# Reading a Binder Interface on Dihydrofolate Reductase

The target is dihydrofolate reductase from Dialister, an enzyme that makes the tetrahydrofolate cells need to build DNA. The sequence used may be one domain of it.

Target sequence: MSLSIIVARAANGVIGNDNKLIWHLPDDLKIFKSRTMGRPIIMGRKTFESLPKMLPGRVHYVLTGNRAYSVPEGVYVFHTVKELLSALPEGENFIIGGEKTYEAMFPYADKMYITEIEKEYDGDAVFPSFRKEEWKETESVMGKGDPVHRFVTYERVRG

The binder is a minibinder of 64 residues, built from three helices.

Starting binder sequence: MSELKEFLEYLIKNAEKFSDDEKDKYLEKAEKLYKEEIEKFKKKINGGDSEKEFNNKMAIVYIL

Folding the sequences together gives this model.
């Protein structure tokens, strides 16, 4: 089993404002779908509630401290990171946000797919800071559109 | 009541019924309407919340 973060962030680390995207990047959205299709997606309660319907072909894993939280059939709910990790299937599993879920799951991530947006934005949610020497940049591809952005793959350095 | 809002809500509700070719055509139309709506917001003094709502709805249509 492996854990991958998938996230788009501004140059100042902002990932959103008022639980909403602050940019429109069609190529990033297509890549998100392509990477996650057929794989588990891990999210917090607010991110799950922001979805108008479940995403096809992706099993939803929701992390929430609310032990009474109810979800539709086919969605899994966990109340601790340890419980969630123990339930994940073999293969790649994607952490898709939001801010608190990135923070809680970051220590366990093996890989990050970060869309590095080369512009600063005002926002109320940020991606956690990390030490670049603990991660190896294994791929970097220029995106198309405005704002300017790059698709960067980081793999955790284990020694 | 914008044309974009109504179209995006239609696409979200009916996403499972579309072929890949139909999805591509609908995304092209959605992008055209999105550009028109964004131009309207650029002409207003206090745009913002509607733009974020459209960004989210566009994102949902792409990832469904």
């Amino acid at each position: 089993m492996s854990l991958s973060i998938i996230v788009a962030r501004a140059a100042n680390g902002v990932i959103g404002n008022d639980n909403k995207l602050i940019w429109h990047l069609p190529d990033d959205l297509k890549i998100f779908k392509s990477r996650t299709m057929g794989r588990p997606i891990i999210m917090g309660r607010k991110t799950f509630e922001s979805l108008p319907k479940m995403l096809p072909g992706r099993v939803h894993y929701v992390l929430t401290g609310n032990r009474a939280y109810s979800v539709p059939e086919g969605v899994y709910v966990f109340h601790t990171v340890k419980e969630l990790l123990s339930a994940l299937p073999e293969g790649e599993n994607f952490i898709i946000g939001g801010e608190k879920t990135y923070e809680a799951m970051f220590p366990y991530a093996d890989k990050m797919y970060i869309t590095e947006i080369e512009k600063e934005y005002d926002g109320d949610a940020v991606f956690p800071s990390f030490r670049k020497e603990e991660w190896k940049e294994t791929e970097s591809v220029m995106g198309k559109g405005d704002p300017v952005h790059r698709f960067v793959t980081y793999e955790r350095v284990r020694g | 009541m914008s044309e974009l809002k109504e179209f995006l809500e239609y696409l979200i509700k009916n996403a499972e019924k579309f072929s890949d070719d139909e999805k591509d055509k609908y995304l092209e139309k959605a992008e055209k309407l999105y550009k028109e709506e964004i131009e309207k917001f650029k002409k207003k003094i206090n745009g913002g919340d509607s733009e974020k709502e459209f960004n989210n709805k566009m994102a949902i249509v792409y990832i469904l």

Both the structures and the changes in binding described here are computed predictions, not laboratory measurements.

In the starting model, the binder sits on a patch of the target that is greasy in the middle and rich in lysine around it. Helix 3 does most of the work. Its Tyr62 lies against the target's His24, Pro26, Leu29 and Lys30, while its Ile63 packs against the target's Leu29, Phe32 and Leu55. Binder Ala59 also touches target Leu29, and binder Asn56 hydrogen-bonds to the backbone of target Asn19 and Leu21. Helix 2 brings Glu31 and Tyr34 to target His24. Helix 1 places Ile12 on target Pro52 and pairs Glu16 with target Lys53.

This design is the first template. Each round tries one or two swaps on the current template, and a variant replaces it only if it is predicted to bind better.

## Round 1: Tyr34Pro and Asn56Met

Problem: Classify the effect of Tyr34Pro, on helix 2, together with Asn56Met, on helix 3, on predicted binding to the target: increased, decreased or unchanged?

Solution: Decreased, and by a large margin in the prediction. The template stays as it was. Tyr34 had packed on target His24, and Asn56 had hydrogen-bonded to the backbone of target Asn19 and Leu21 while resting on target Lys20. The model cannot place the variant reliably, so its new contacts are unknown. A likely reason is that proline disturbs a helix and methionine cannot replace asparagine's hydrogen bonds, but the pair doesn't show which swap matters more.

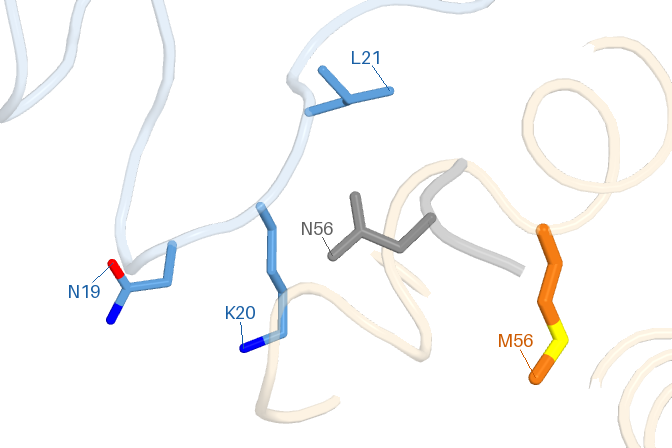
Close-up of Asn56Met laid onto the earlier design's pose, with the old side chain in gray, the new one in orange and target Asn19, Lys20 and Leu21 in blue. Throughout, dashed lines are the polar contacts of just the one model drawn; the text follows the consensus of the predictions, so the two can differ.

## Round 2: Ala59Thr

Problem: Does the Ala59Thr variant, changed in the middle of helix 3, represent an improvement in predicted binding to the target?

Solution: No, a regression is predicted, and a plain one. The template is kept. Ala59 touches target Leu29; Thr59 still does, and reaches target Leu21 as well. Nearby, however, binder Lys52 loses its packing on target Asn17 and Lys20, and binder Glu53 no longer packs on target Lys20. Perhaps the bulkier, more polar threonine fits poorly here and costs more around it than it gains.

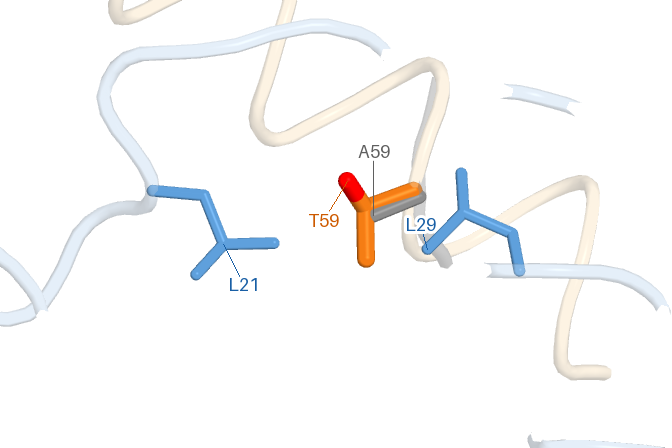
Close-up of Ala59Thr with target Leu21 and Leu29.

## Round 3: Ile12Glu and Ile63Asp

Problem: Weaker or stronger, by prediction: the binder with Ile12Glu on helix 1 and Ile63Asp near the end of helix 3?

Solution: Weaker, by a wide predicted margin, so the template doesn't change. Ile12 had packed on target Pro52, and Ile63 on target Leu29, Phe32 and Leu55. Each also made a hydrogen bond through its own backbone, to target Lys53 and Arg58 respectively. No trustworthy arrangement emerges for the variant. Both swaps put a charged side chain where a greasy one had met greasy neighbors, which probably hurts, though their separate shares can't be told.

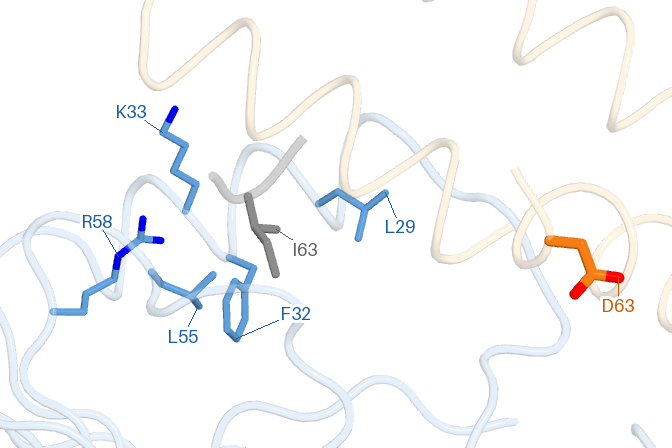
Close-up of Ile63Asp laid onto the earlier design's pose, with target Leu29, Phe32, Lys33, Leu55 and Arg58.

## Round 4: Tyr62Trp

Problem: What does Tyr62Trp, a trade of one aromatic residue for a larger one on helix 3, do to the binder's predicted affinity for the target?

Solution: It lowers it greatly, according to the model, and the template carries on with Tyr62. That tyrosine touches four target residues: His24, Pro26, Leu29 and Lys30. With tryptophan, the model is no longer sure how the two proteins meet. This swap was made alone, so the loss belongs to it. Tryptophan's extra bulk may be too much for a spot already crowded by four neighbors.

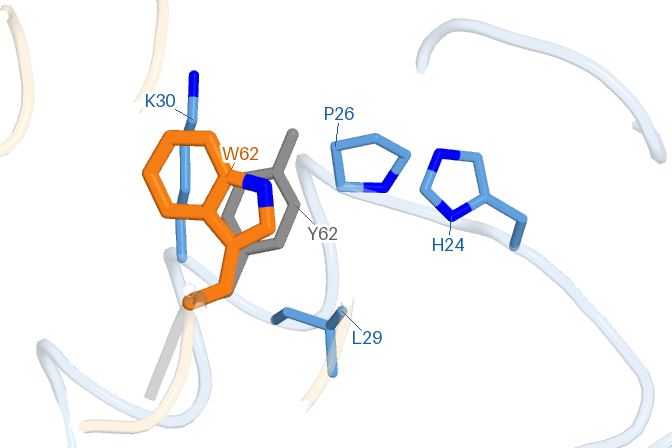
Close-up of Tyr62Trp with target His24, Pro26, Leu29 and Lys30.

## Round 5: Glu31Arg

Problem: Classify the effect of Glu31Arg, a reversal of charge on helix 2, on predicted binding to the target: increased, decreased or unchanged?

Solution: Decreased, plainly, in the prediction. The template keeps Glu31. The new arginine still hydrogen-bonds to target His24 but no longer packs on it, and binder Tyr34 loses its own packing there. Binder Ile12 also lets go of target Pro52 and Lys53. Two contacts appear elsewhere, binder Glu16 on target Pro56 and binder Asp24 with target Lys30, without making up the difference. A positive side chain is probably a poor match for a surface with so many lysines.

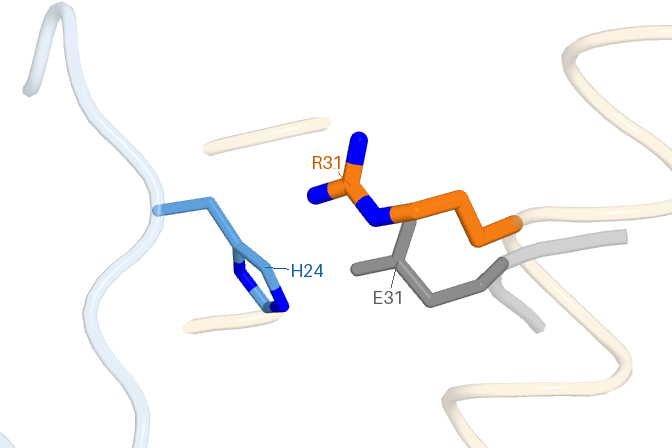
Close-up of Glu31Arg, with the old binder laid onto the new pose, and target His24.

## Round 6: Asp20Glu

Problem: Does the Asp20Glu variant, which keeps the negative charge on helix 2 but lengthens the side chain, represent an improvement in predicted binding to the target?

Solution: Yes, a clear improvement is predicted, and this variant becomes the new template. Asp20 had no lasting contact with the target. Glu20 comes just within reach of target Lys33. The contact is light, but opposite charges attract, so the longer acid may help by bringing its charge closer to that lysine.

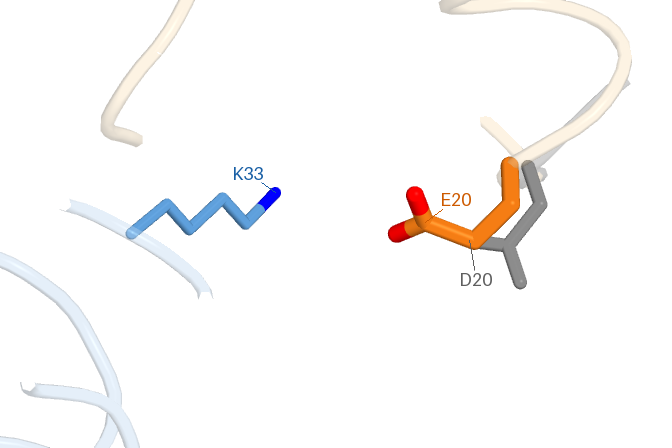
Close-up of Asp20Glu with target Lys33.

## Round 7: Ile12Trp and Tyr62Val

Problem: Weaker or stronger, by prediction: the new template with Ile12Trp on helix 1 and Tyr62Val on helix 3?

Solution: Weaker, and the predicted drop is large. The template from round 6 stands. Ile12 had packed on target Pro52, and Tyr62 had covered target His24, Pro26, Leu29 and Lys30. The variant's position on the target is too uncertain to read contacts from. Valine is much smaller than tyrosine and has no aromatic ring, so it probably leaves part of that area uncovered. The tryptophan at position 12 may contribute too; the pair can't separate them.

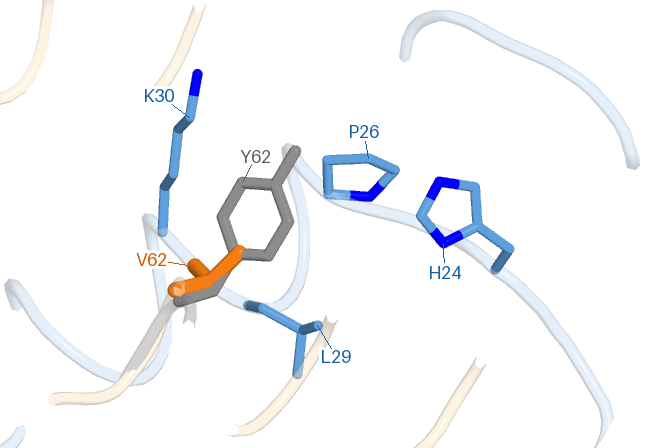
Close-up of Tyr62Val with target His24, Pro26, Leu29 and Lys30.

## Round 8: Ala59Lys and Ile63Arg

Problem: What do Ala59Lys and Ile63Arg, two positive side chains on helix 3, do to the binder's predicted affinity for the target?

Solution: They lower it severely in the prediction, and the template is unchanged. Ala59 had rested on target Leu29, and Ile63 on target Leu29, Phe32 and Leu55. The model settles on no dependable placement for the variant. The likely trouble is long, charged side chains replacing greasy ones beside greasy target residues, although the blame can't be divided between the two swaps.

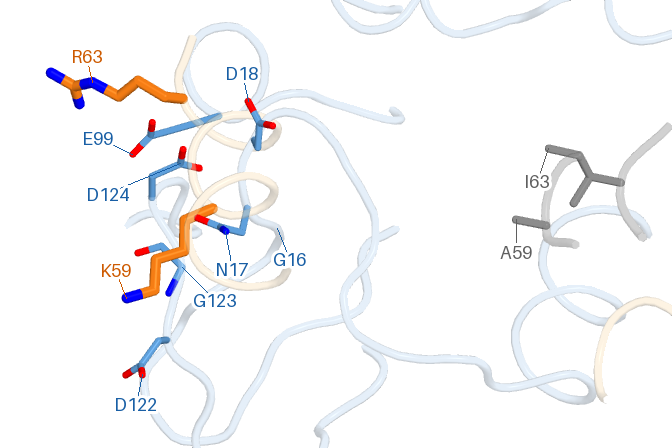
Close-up of Ile63Arg and Ala59Lys laid onto the earlier design's pose, with target residues including Asn17, Asp18, Glu99 and Asp122.

## Round 9: Glu31Asn and Asn56Met

Problem: Classify the effect of Glu31Asn on helix 2 with Asn56Met on helix 3 on predicted binding to the target: increased, decreased or unchanged?

Solution: Decreased, again by a large predicted margin. The template keeps both original residues. Glu31 had hydrogen-bonded to target His24 and packed on it, while Asn56 had held the backbone of target Asn19 and Leu21. How the variant would sit is unclear. One swap removes a negative charge and the other a side chain able to hydrogen-bond, and either loss could matter. Asn56Met has now appeared in two failing pairs, never alone.

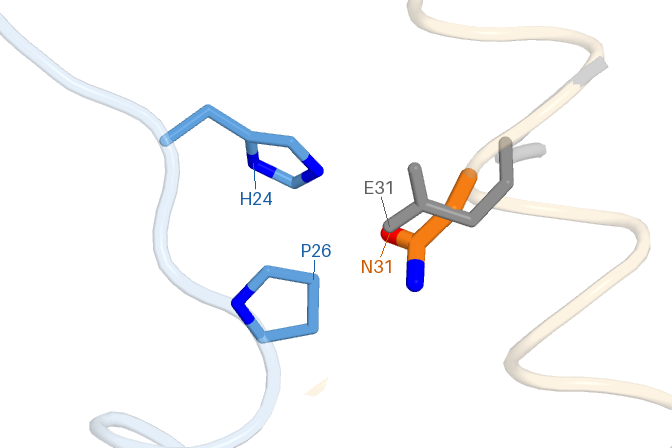
Close-up of Glu31Asn with target His24 and Pro26.

## Round 10: Met58Leu and Tyr62Phe

Problem: Does the variant with Met58Leu and Tyr62Phe, two conservative swaps on helix 3, represent an improvement in predicted binding to the target?

Solution: No, a regression, and a surprisingly large one in the prediction. The template holds. Leu58 still packs on target His24, as Met58 did, and Phe62 still packs on target His24, Pro26, Leu29 and Lys30, as Tyr62 did. The listed contacts therefore don't explain the loss, and the pair doesn't reveal which swap is responsible.

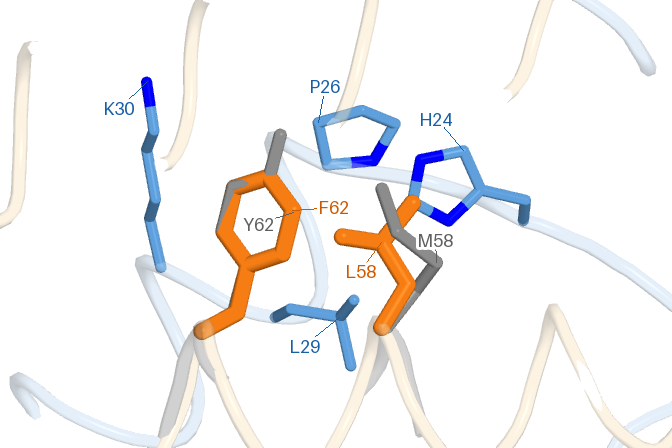
Close-up of Tyr62Phe and Met58Leu with target His24, Pro26, Leu29 and Lys30.

## Round 11: Asn56Ser and Ile63Trp

Problem: Weaker or stronger, by prediction: the binder with Asn56Ser and Ile63Trp, both on helix 3?

Solution: Stronger, by a clear predicted step, so this variant is the new template. Trp63 keeps Ile63's packing on target Leu29, Phe32 and Leu55 and its backbone hydrogen bond to target Arg58. Its side chain adds a hydrogen bond to the backbone of target Leu29. Ser56 holds on to the backbone of target Leu21 but gives up target Asn19 and Lys20, and binder Tyr62 loses its touch on target His24. The large aromatic side chain may account for the gain, but the two swaps were never tested apart.

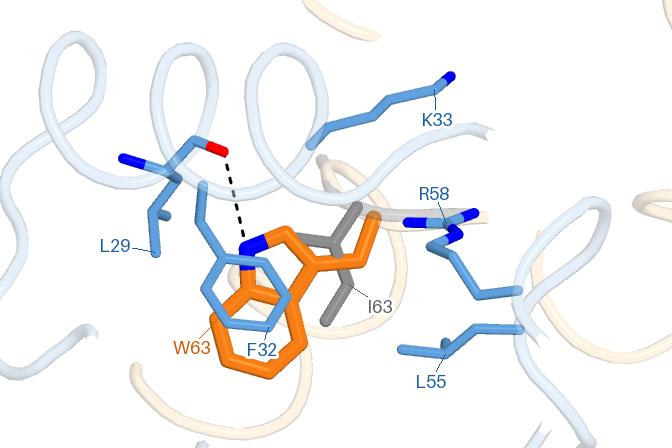
Close-up of Ile63Trp with target Leu29, Phe32, Lys33, Leu55 and Arg58.

## Round 12: Glu16Asp

Problem: What does Glu16Asp, one acid for a shorter one on helix 1, do to the binder's predicted affinity for the target?

Solution: Nothing meaningful; predicted affinity holds steady, and the template keeps Glu16. Either acid forms a salt bridge with target Lys53. The shared negative charge probably matters more here than the difference in length.

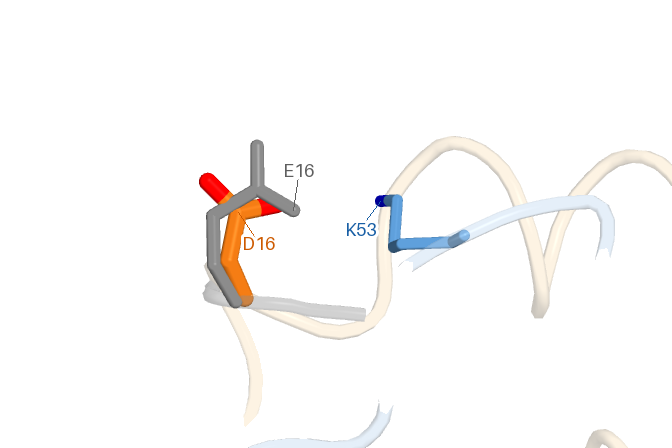
Close-up of Glu16Asp with target Lys53.

## Round 13: Lys13Arg

Problem: Classify the effect of Lys13Arg, one positive residue for another on helix 1, on predicted binding to the target: increased, decreased or unchanged?

Solution: Unchanged, as far as the prediction can tell, so Lys13 remains in the template. Residue 13 meets target Lys53 through the binder's own backbone, and that hydrogen bond survives. Since the side chain isn't what makes the contact, it is reasonable that changing it has little effect.

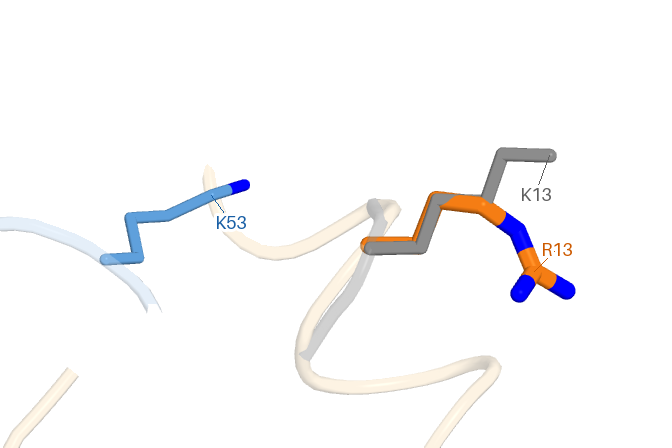
Close-up of Lys13Arg with target Lys53.

## Round 14: Leu64Phe

Problem: Does the Leu64Phe variant, changed at the binder's last residue, represent an improvement in predicted binding to the target?

Solution: No; predicted binding is neither better nor worse, and the template keeps Leu64. In the current template, Leu64 packs on target Lys53 and Pro56. Phe64 does the same and adds target Leu55. Both side chains are greasy, which may be all this position asks for; the extra contact brings no predicted benefit.

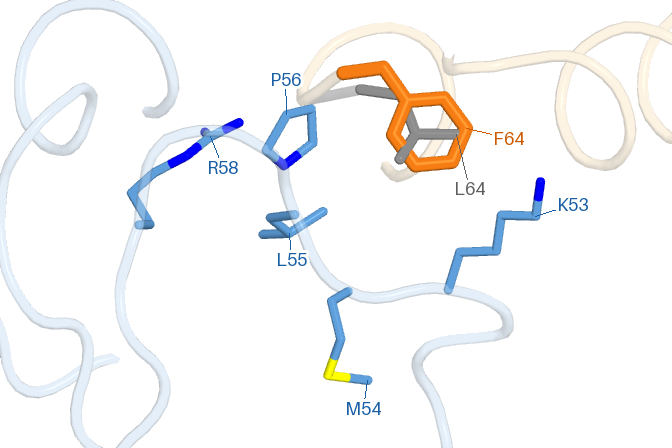
Close-up of Leu64Phe with target Lys53, Met54, Leu55, Pro56 and Arg58.

## Round 15: Lys23Tyr and Trp63Gly

Problem: Weaker or stronger, by prediction: the binder with Lys23Tyr on helix 2 and Trp63Gly on helix 3?

Solution: Weaker, with a large predicted loss, and the template is retained. Lys23 sits near target Lys33, a pairing of like charges. Trp63 packs on target Leu29, Phe32 and Leu55 and hydrogen-bonds to the backbone of target Leu29. The variant has no well-defined position in the model. Glycine has no side chain to fill tryptophan's place, which is a probable cause, though the effect of Lys23Tyr stays hidden inside the pair.

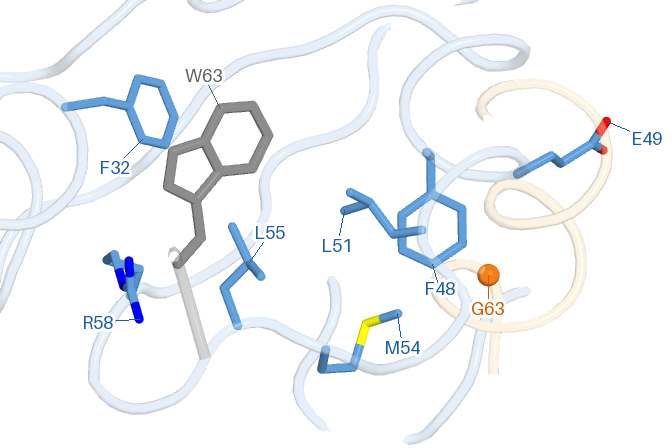
Close-up of Trp63Gly laid onto the earlier design's pose, with target residues including Phe32, Leu51, Leu55 and Arg58.

## Round 16: Phe41Leu

Problem: What does Phe41Leu, on helix 2, do to the binder's predicted affinity for the target?

Solution: It raises it clearly in the prediction, and the variant becomes the template. Neither Phe41 nor Leu41 has a steady contact with the target, so the interface offers no explanation for the gain.

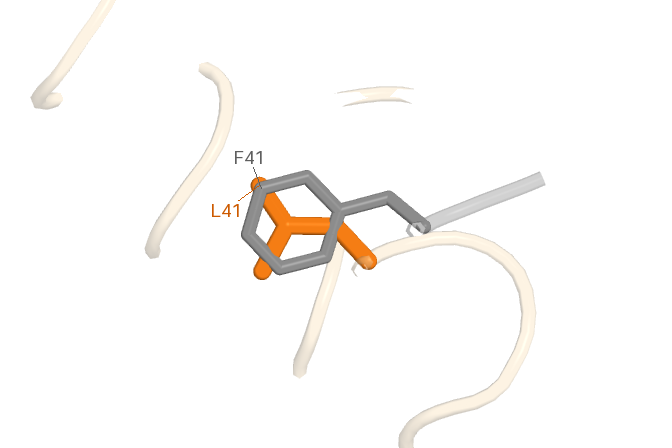
Close-up of Phe41Leu, where no target residue is close enough to be drawn.

## The best design

The round 16 variant is the best overall, and is predicted to bind far better than the starting design. It carries Asp20Glu, Phe41Leu, Asn56Ser and Ile63Trp. In its final model, Glu20 forms a full salt bridge with target Lys33.

Final binder sequence: MSELKEFLEYLIKNAEKFSEDEKDKYLEKAEKLYKEEIEKLKKKINGGDSEKEFNSKMAIVYWL

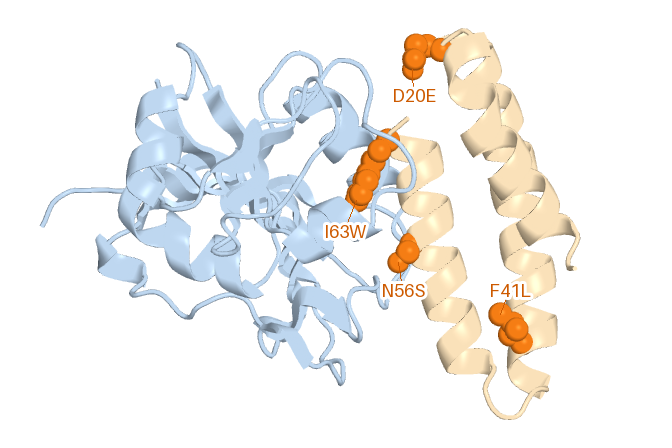
The whole final complex, with the target in pale blue, the binder in pale orange and the side chains that differ from the start as orange spheres.

## What this target wants from a binder

The predictions favor a binder whose third helix covers the greasy patch around target Leu29, Phe32 and Leu55. Position 63 is central: it wants a large, greasy side chain, with tryptophan in the best design, and pairs placing aspartate, arginine or glycine there all did badly. Position 62 favors tyrosine. Tryptophan failed there alone, while valine and phenylalanine failed only in pairs. Position 59 favors small alanine; threonine was worse alone, and lysine failed alongside another swap.

Around that patch, the target's lysines favor acids. Glutamate at position 20 can reach target Lys33, and either acid at position 16 can pair with target Lys53. At position 31, glutamate is the safest choice beside target His24, since arginine was worse by itself. Position 56 seems to want a small polar side chain that can hydrogen-bond to the target's backbone; methionine there failed twice, both times with a partner swap.

Position 12 is best left as isoleucine, though its two replacements were tested only in pairs. Positions 13 and 64 tolerate similar residues. What to avoid, then, is charge against the greasy patch, lost bulk at position 63 and positive charge at position 31. Leucine at position 41 is a reminder that a predicted gain can come from a residue that never touches the target, for reasons the contacts don't show.